# Fitting a minibinder to the loops of an L,D-transpeptidase domain

The surface covered by this binder was made mostly of loops, studded with prolines and edged with arginines and aspartates. It belonged to an L,D-TPase catalytic domain-containing protein from Rhodobacterales, and an 81-residue minibinder met it with the side chains of its beta strands.

Target sequence: MPCTVGRGGVTAQKREGDGATPAGLHRIAQCWYRPDRLPAPAPWARPIGPGDLWCDDPADPGYNLHRRAPLRASHEALRRPDPLYDVLLVIDWNWPKPLAGRGSAIFLHQWRRPGFATAGCIAVARADLLHLAAHAAPGTRLLVPPAIPRFSHARRGAVVTKV

Starting binder: MRYINLEYWEGKYYLLDFIDDSVKIYIFDKEEDAKKKLREVLKKAKKEGYKKEDIKGLNIDKKGNVYIFNYEKKKWEKIEI

This is the structural model for those sequences.
Amino acid sequence: MPCTVGRGGVTAQKREGDGATPAGLHRIAQCWYRPDRLPAPAPWARPIGPGDLWCDDPADPGYNLHRRAPLRASHEALRRPDPLYDVLLVIDWNWPKPLAGRGSAIFLHQWRRPGFATAGCIAVARADLLHLAAHAAPGTRLLVPPAIPRFSHARRGAVVTKV
Amino acid sequence: MRYINLEYWEGKYYLLDFIDDSVKIYIFDKEEDAKKKLREVLKKAKKEGYKKEDIKGLNIDKKGNVYIFNYEKKKWEKIEI
Repeated sequence: MPCTVGRGGVTAQKREGDGATPAGLHRIAQCWYRPDRLPAPAPWARPIGPGDLWCDDPADPGYNLHRRAPLRASHEALRRPDPLYDVLLVIDWNWPKPLAGRGSAIFLHQWRRPGFATAGCIAVARADLLHLAAHAAPGTRLLVPPAIPRFSHARRGAVVTKV
Repeated sequence: MRYINLEYWEGKYYLLDFIDDSVKIYIFDKEEDAKKKLREVLKKAKKEGYKKEDIKGLNIDKKGNVYIFNYEKKKWEKIEI
């Protein structure tokens, strides 16, 4: 399926903050959804509550793990004003036993629009995301093909393959 | 744009206040404390130049009553601010 990747392109050697999407074969680990915006896309999907956070602080013991508010460590809220995390697939990059600095919060979510680069996540059309969520299970494989030219992010889609 | 949401979830009141990509999350056991904070946040937003139409997320009826969703009861509940 067509996708948008991180503004740093696709890399085999991801680091925290490089804006790149990790290349390779990944597994879908979790599915989250906004219960205030849509019905569960699959029976295994977990509802996103207002206190659900994802820690991206490499110095914190909970780095690259789900956390609950309050949290002093650096994090993002999974409840967003925009629809980007209406459905959220967690990918097993540097998870569930993260190494500090190897990258965090690599999700599969819907794009703002086709061709709009992310900070490292994989973004797809909403219809494709809902289809994938409905047909995936924990451990479903996702292939991110090797490197995309790094200076053409706005004009380049990538293709991910459910394997 | 300013997004402000108040909801009751799993026994607590959550006030989320988004400014662009930043969020502040306030958590209360009591509705009255959540209402007090909401009034503070709205007053400060007005002072900072946000007009009522520029603030999203709150469910407000024609009379100005604010409603929050109670996920345990699965219903909208009126609160007075």

At the start, the binder's E7, W9, Y14 and L16 gathered around the target's P50. Its Y3 and F18 rested on the target's P81, while its I25 and I27 lay against the target's A69. Each variant was built from the best design so far, called the reference, and compared with it. All structures and outcomes here were computed from a model's assessment of the interface, and none was measured.

## The binder's sheet over A69 and P81

The first variant carried I27→W, in the binder's third strand, and the model judged it far less likely to bind. Isoleucine had touched the target's A69. Tryptophan kept that contact and reached P70 as well, while the binder's L16 picked up the target's R79 and its Y71 picked up P35. These gains did not explain the drop, though a bulky indole may have been awkward in a place that fitted a compact side chain. The starting design remained the reference.

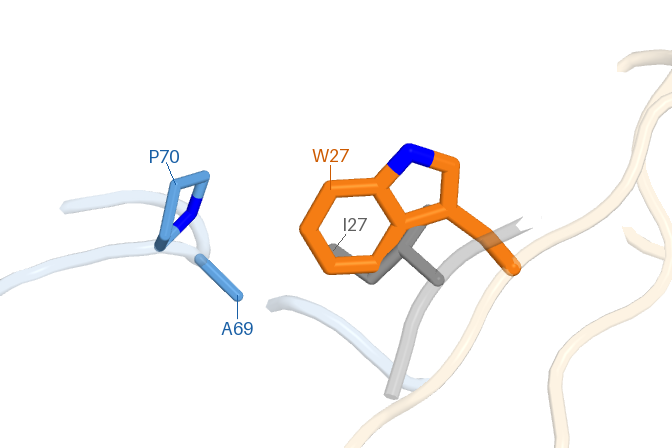
I27→W beside the target's A69 and P70, with the old side chain in gray, the new one in orange and target residues in blue. The close-ups each come from a single predicted structure, whose polar contacts are dashed; the description keeps to bonds found in a majority of the models.

Next came F18→L in the second strand together with I27→Y in the third, a pair that made predicted binding far less likely. The original residues had rested on the target's P81 and A69, respectively. With both replaced, the model could not place the binder with confidence, so there were no reliable new contacts to read. Either swap could have been responsible, and neither was kept.

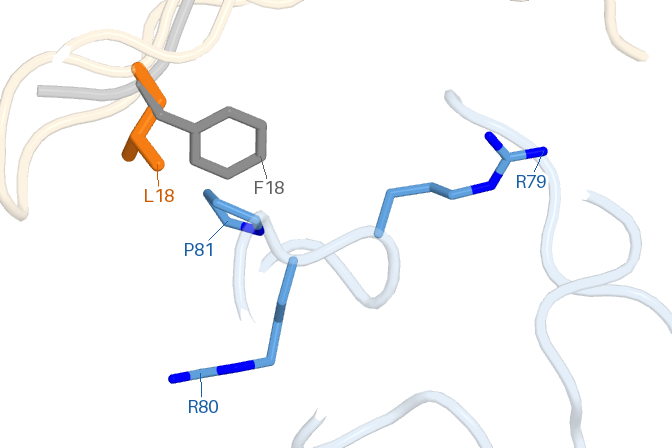
F18→L near the target's R79, R80 and P81, with the variant laid onto the earlier design's pose.

With Y3→G, in the first strand, the binder became far more likely to bind, by the model. Tyrosine had leaned on the target's P81, which glycine only grazed. The binder's M1 now reached that proline, and its N5 settled against the target's R79. Farther along, the binder's W9 left the target's P35 and I48, and its E7 came near the like-charged D36. Removing the ring may have let the strand seat more comfortably, outweighing both the lost packing and that repulsion. This variant became the reference.

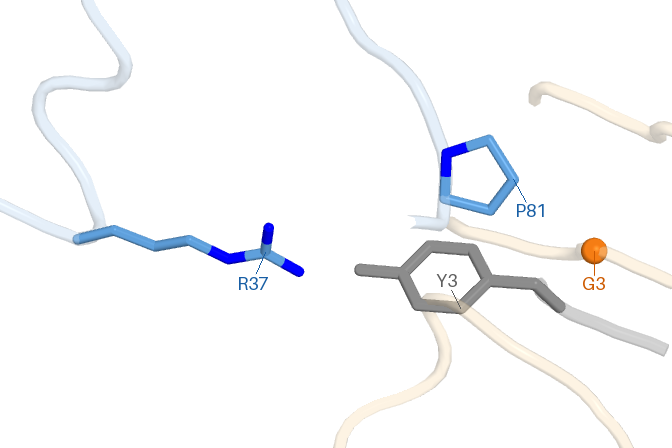
Y3→G, shown with the target's R37 and P81.

F18→L was then tried alone on the new reference, and it came out far less likely to bind in the prediction. Phenylalanine had spanned the target's A77 and P81, whereas the leucine variant yielded no trustworthy pose. Leucine is hydrophobic too, but it lacks the broad, flat face that an aromatic ring can lay against a proline. That shape seemed to matter here, and F18 stayed.

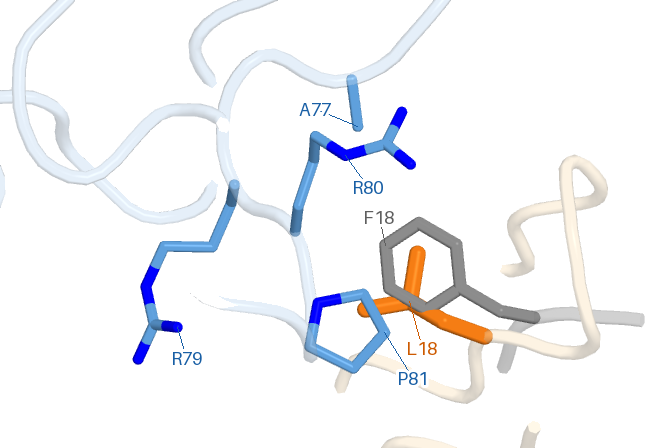
F18→L among the target's A77, R79, R80 and P81.

## The P35–D36 loop and a position off the interface

The swap F69→M, in the binder's fourth strand, sharply lowered the modelled likelihood of binding. The phenylalanine ring had lain against the target's P35 and D36, but methionine made no lasting contact. The binder's Y71 gained packing and a hydrogen bond with the target's R79, while its N5 lost that arginine and its W9 lost G51 and D52. A flexible chain was apparently a poor substitute for a rigid ring, and the swap was dropped.

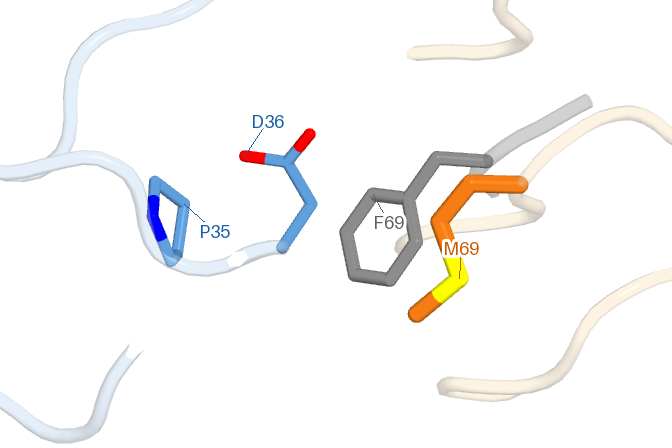
F69→M next to the target's P35 and D36.

After I19→V, in the second strand, the binder was about as likely to bind as before, by the model. Neither residue had a stable contact with the target, and both are branched hydrophobes well suited to strands. Elsewhere, the binder's I27 gained the target's P70 and its F69 lost P35. Trimming a methyl group away from the interface seemed to make little difference, so the reference stood.

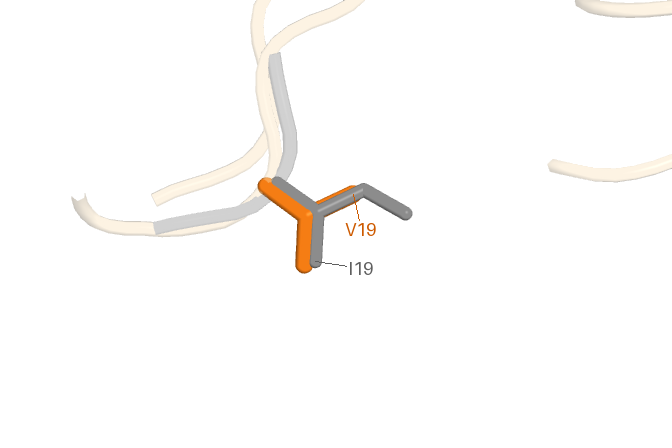
I19→V, with no target residue close enough to be drawn.

## The P50 loop and its flanks

One variant combined W9→I in the first strand with L16→M in the second, and the model rated it much less likely to bind. Tryptophan had stretched across the target's G49, P50, G51, D52 and R68, while isoleucine reached only P50. Methionine preserved leucine's contacts with the target's P50 and R79. Glycines leave backbone exposed for a wide ring to cover, which made the missing indole a plausible cause, but the two swaps were not separated. Both were discarded.

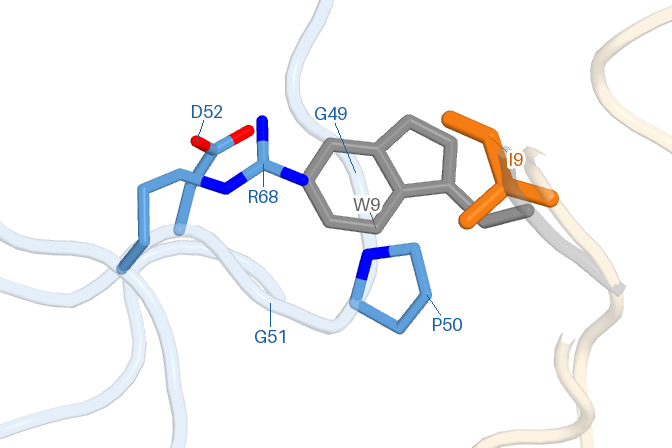
W9→I against the target's G49, P50, G51, D52 and R68.

F18→R also left the binder far less likely to bind, according to the model. Arginine still touched the target's P81, but it gave up A77 and brought a positive charge close to R80. The binder's I25 lost the target's L53 as well. Charge repulsion probably added to the cost of removing the ring. Since uncharged leucine had also fared badly, the simplest reading was that this position needed its aromatic face, and phenylalanine was retained.

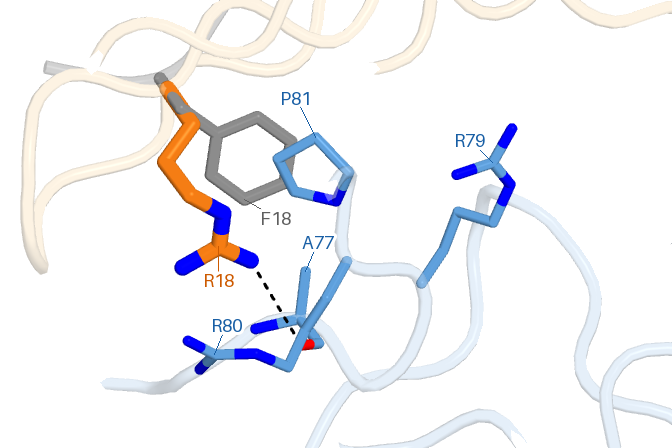
F18→R with the target's A77, R79, R80 and P81.

The model saw essentially no change in the likelihood of binding with I25→T, in the third strand. Isoleucine had contacted the target's L53 and A69, whereas the smaller, more polar threonine only brushed A69. Meanwhile, the binder's V23 found the target's A77. That may have compensated, or the packing at position 25 may have contributed little to begin with. The reference kept its isoleucine.

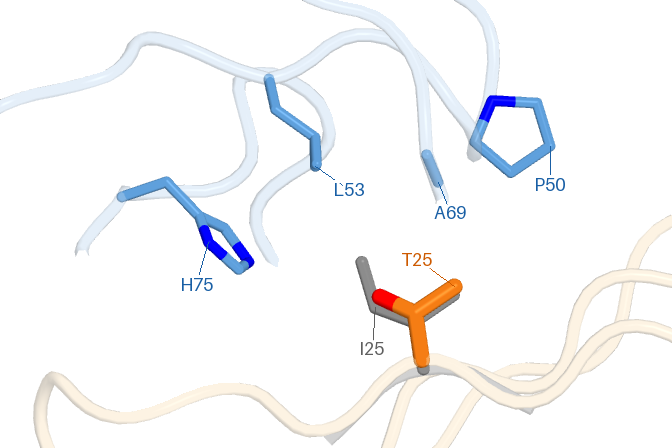
I25→T near the target's P50, L53, A69 and H75.

L16→I exchanged one isomer for another, and predicted binding became far less likely. Both side chains touched the target's P50 and R79, so the visible differences lay among their neighbors. The binder's W9 lost the target's G49, G51 and D52, although its Y14 gained a hydrogen bond to R68 and its V23 reached A77. Isoleucine branches closer to the backbone, which may have disturbed how the sheet held W9 against the loop. Leucine stayed in place.

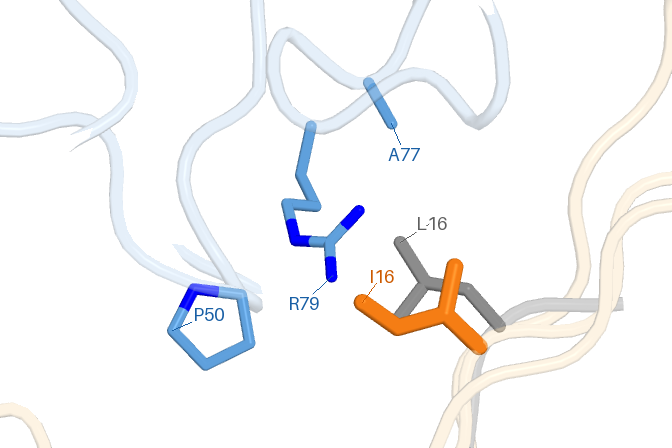
L16→I beside the target's P50, A77 and R79.

## The charged rim

With N5→E, in the first strand, the variant was far less likely to bind, by the model. Asparagine had simply rested on the target's R79, while glutamate formed salt bridges with R34, R37 and R79. The binder's W9, F18 and Y71 also gained contacts, with the target's P47, R79 and D36 respectively. However, the binder's E7 lost its packing on P50 and R79, and its W9 lost G51. The arginines may have drawn the strand out of a better position, and exposed salt bridges often repay little of the cost of shedding water. The swap was not kept.

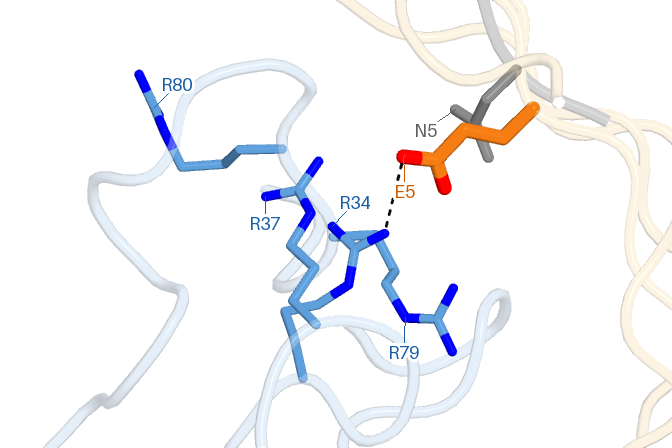
N5→E among the target's R34, R37, R79 and R80.

F69→Y left the modelled chance of binding roughly where it was. Tyrosine kept the contact with the target's D36 but not the one with P35. Set beside the methionine variant, this suggested that an aromatic ring at D36 was the useful feature and that an added hydroxyl was tolerated. The reference continued with phenylalanine.

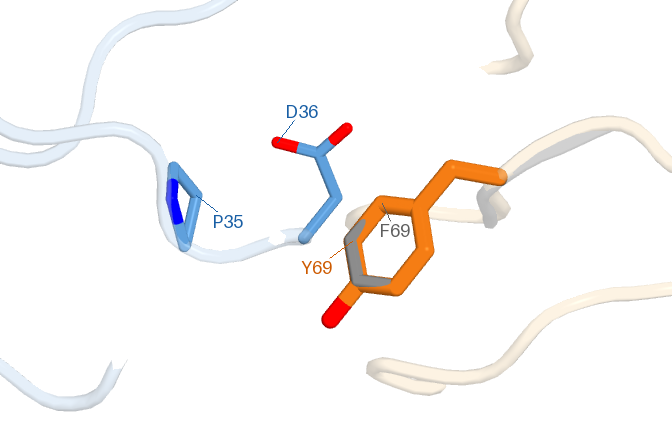
F69→Y alongside the target's P35 and D36.

Shortening a loop residue with E10→D made the binder less likely to bind in the model's estimate. Glutamate had formed a salt bridge with the target's R68. Aspartate, with the same charge but one less methylene, held no persistent contact, and the neighboring W9 lost the target's G49, G51 and D52. The longer side chain had probably tethered this loop and helped keep the tryptophan seated. E10 was retained.

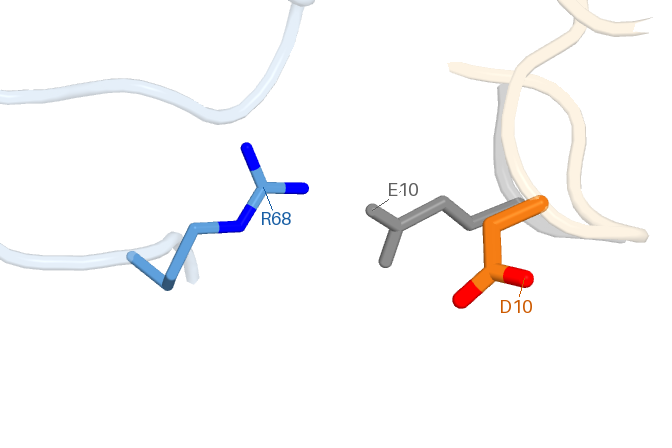
E10→D and the target's R68.

## The first strand beside R79 and P81

A variant pairing N5→I with K43→A, in the binder's helix, was more likely to bind, by the model. Isoleucine kept asparagine's contact with the target's R79 and extended to P81, while neither residue at position 43 engaged the target steadily. The binder's E7 lost its packing on R79 but kept the salt bridge, and its F69 lost P35. A hydrophobic side chain plausibly suited the proline ring and the arginine's aliphatic stem, though an indirect contribution from K43→A could not be excluded. Both swaps passed into the new reference.

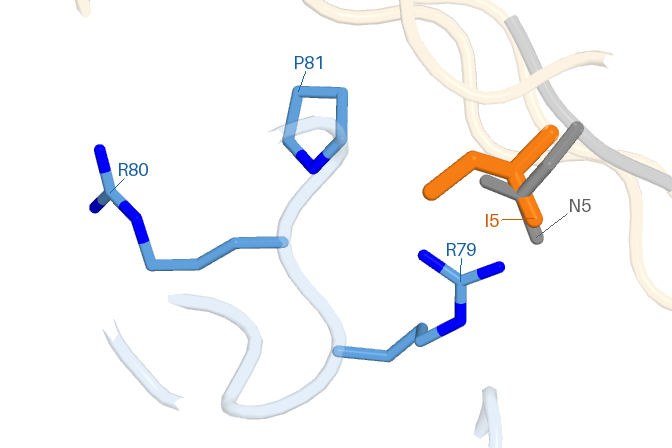
N5→I next to the target's R79, R80 and P81.

G3→Y and I5→P together gave a design that the model found far less likely to bind. The restored tyrosine lay on the target's P81, which glycine had scarcely reached, but proline lost isoleucine's hold on R79 and P81. The pose shifted, with the binder's W9 moving off the target's G51, D52 and R68 and onto P35, P47 and I48. Proline lacks a backbone NH and tends to disrupt strands, and tyrosine had been the weaker choice at position 3 earlier. Both may have contributed, and neither was carried forward.

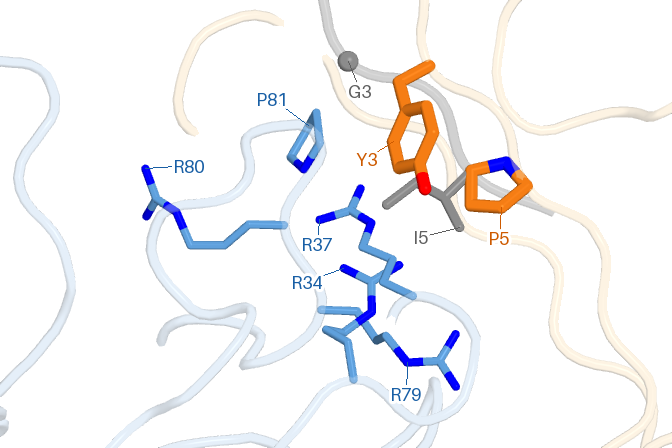
G3→Y and I5→P with the target's R34, R37, R79, R80 and P81.

## The interface as a whole

The best design carried Y3→G, N5→I and K43→A. By the model, it was far more likely to bind than the starting design, and its interface was predicted with confidence.

Final binder: MRGIILEYWEGKYYLLDFIDDSVKIYIFDKEEDAKKKLREVLAKAKKEGYKKEDIKGLNIDKKGNVYIFNYEKKKWEKIEI

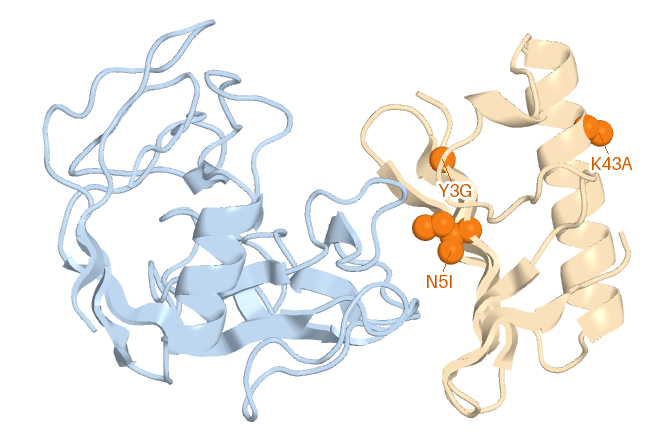
The final complex, with the target in pale blue, the binder in pale orange and the side chains that differ from the start as orange spheres.

The predictions favored aromatic faces against this target's loops: the binder's W9 across the target's G49 to D52, F18 on A77 and P81, and phenylalanine or tyrosine at position 69 against D36. They also favored leucine at binder position 16, over P50 and R79, and a glutamate at position 10 long enough to reach R68. Near the target's P81, they preferred glycine at binder position 3 and, with the caveat that it arrived alongside K43→A, isoleucine at position 5. Binder positions 19 and 25 tolerated the smaller residues tried.

The modelled results argued against bulky rings at binder positions 3 and 27, a positive charge beside the target's R80, and glutamate or probably proline at binder position 5. Extra contacts and salt bridges did not reliably help, and several variants that gained them while loosening W9 from the target's glycine-rich loop were predicted to be far less likely to bind.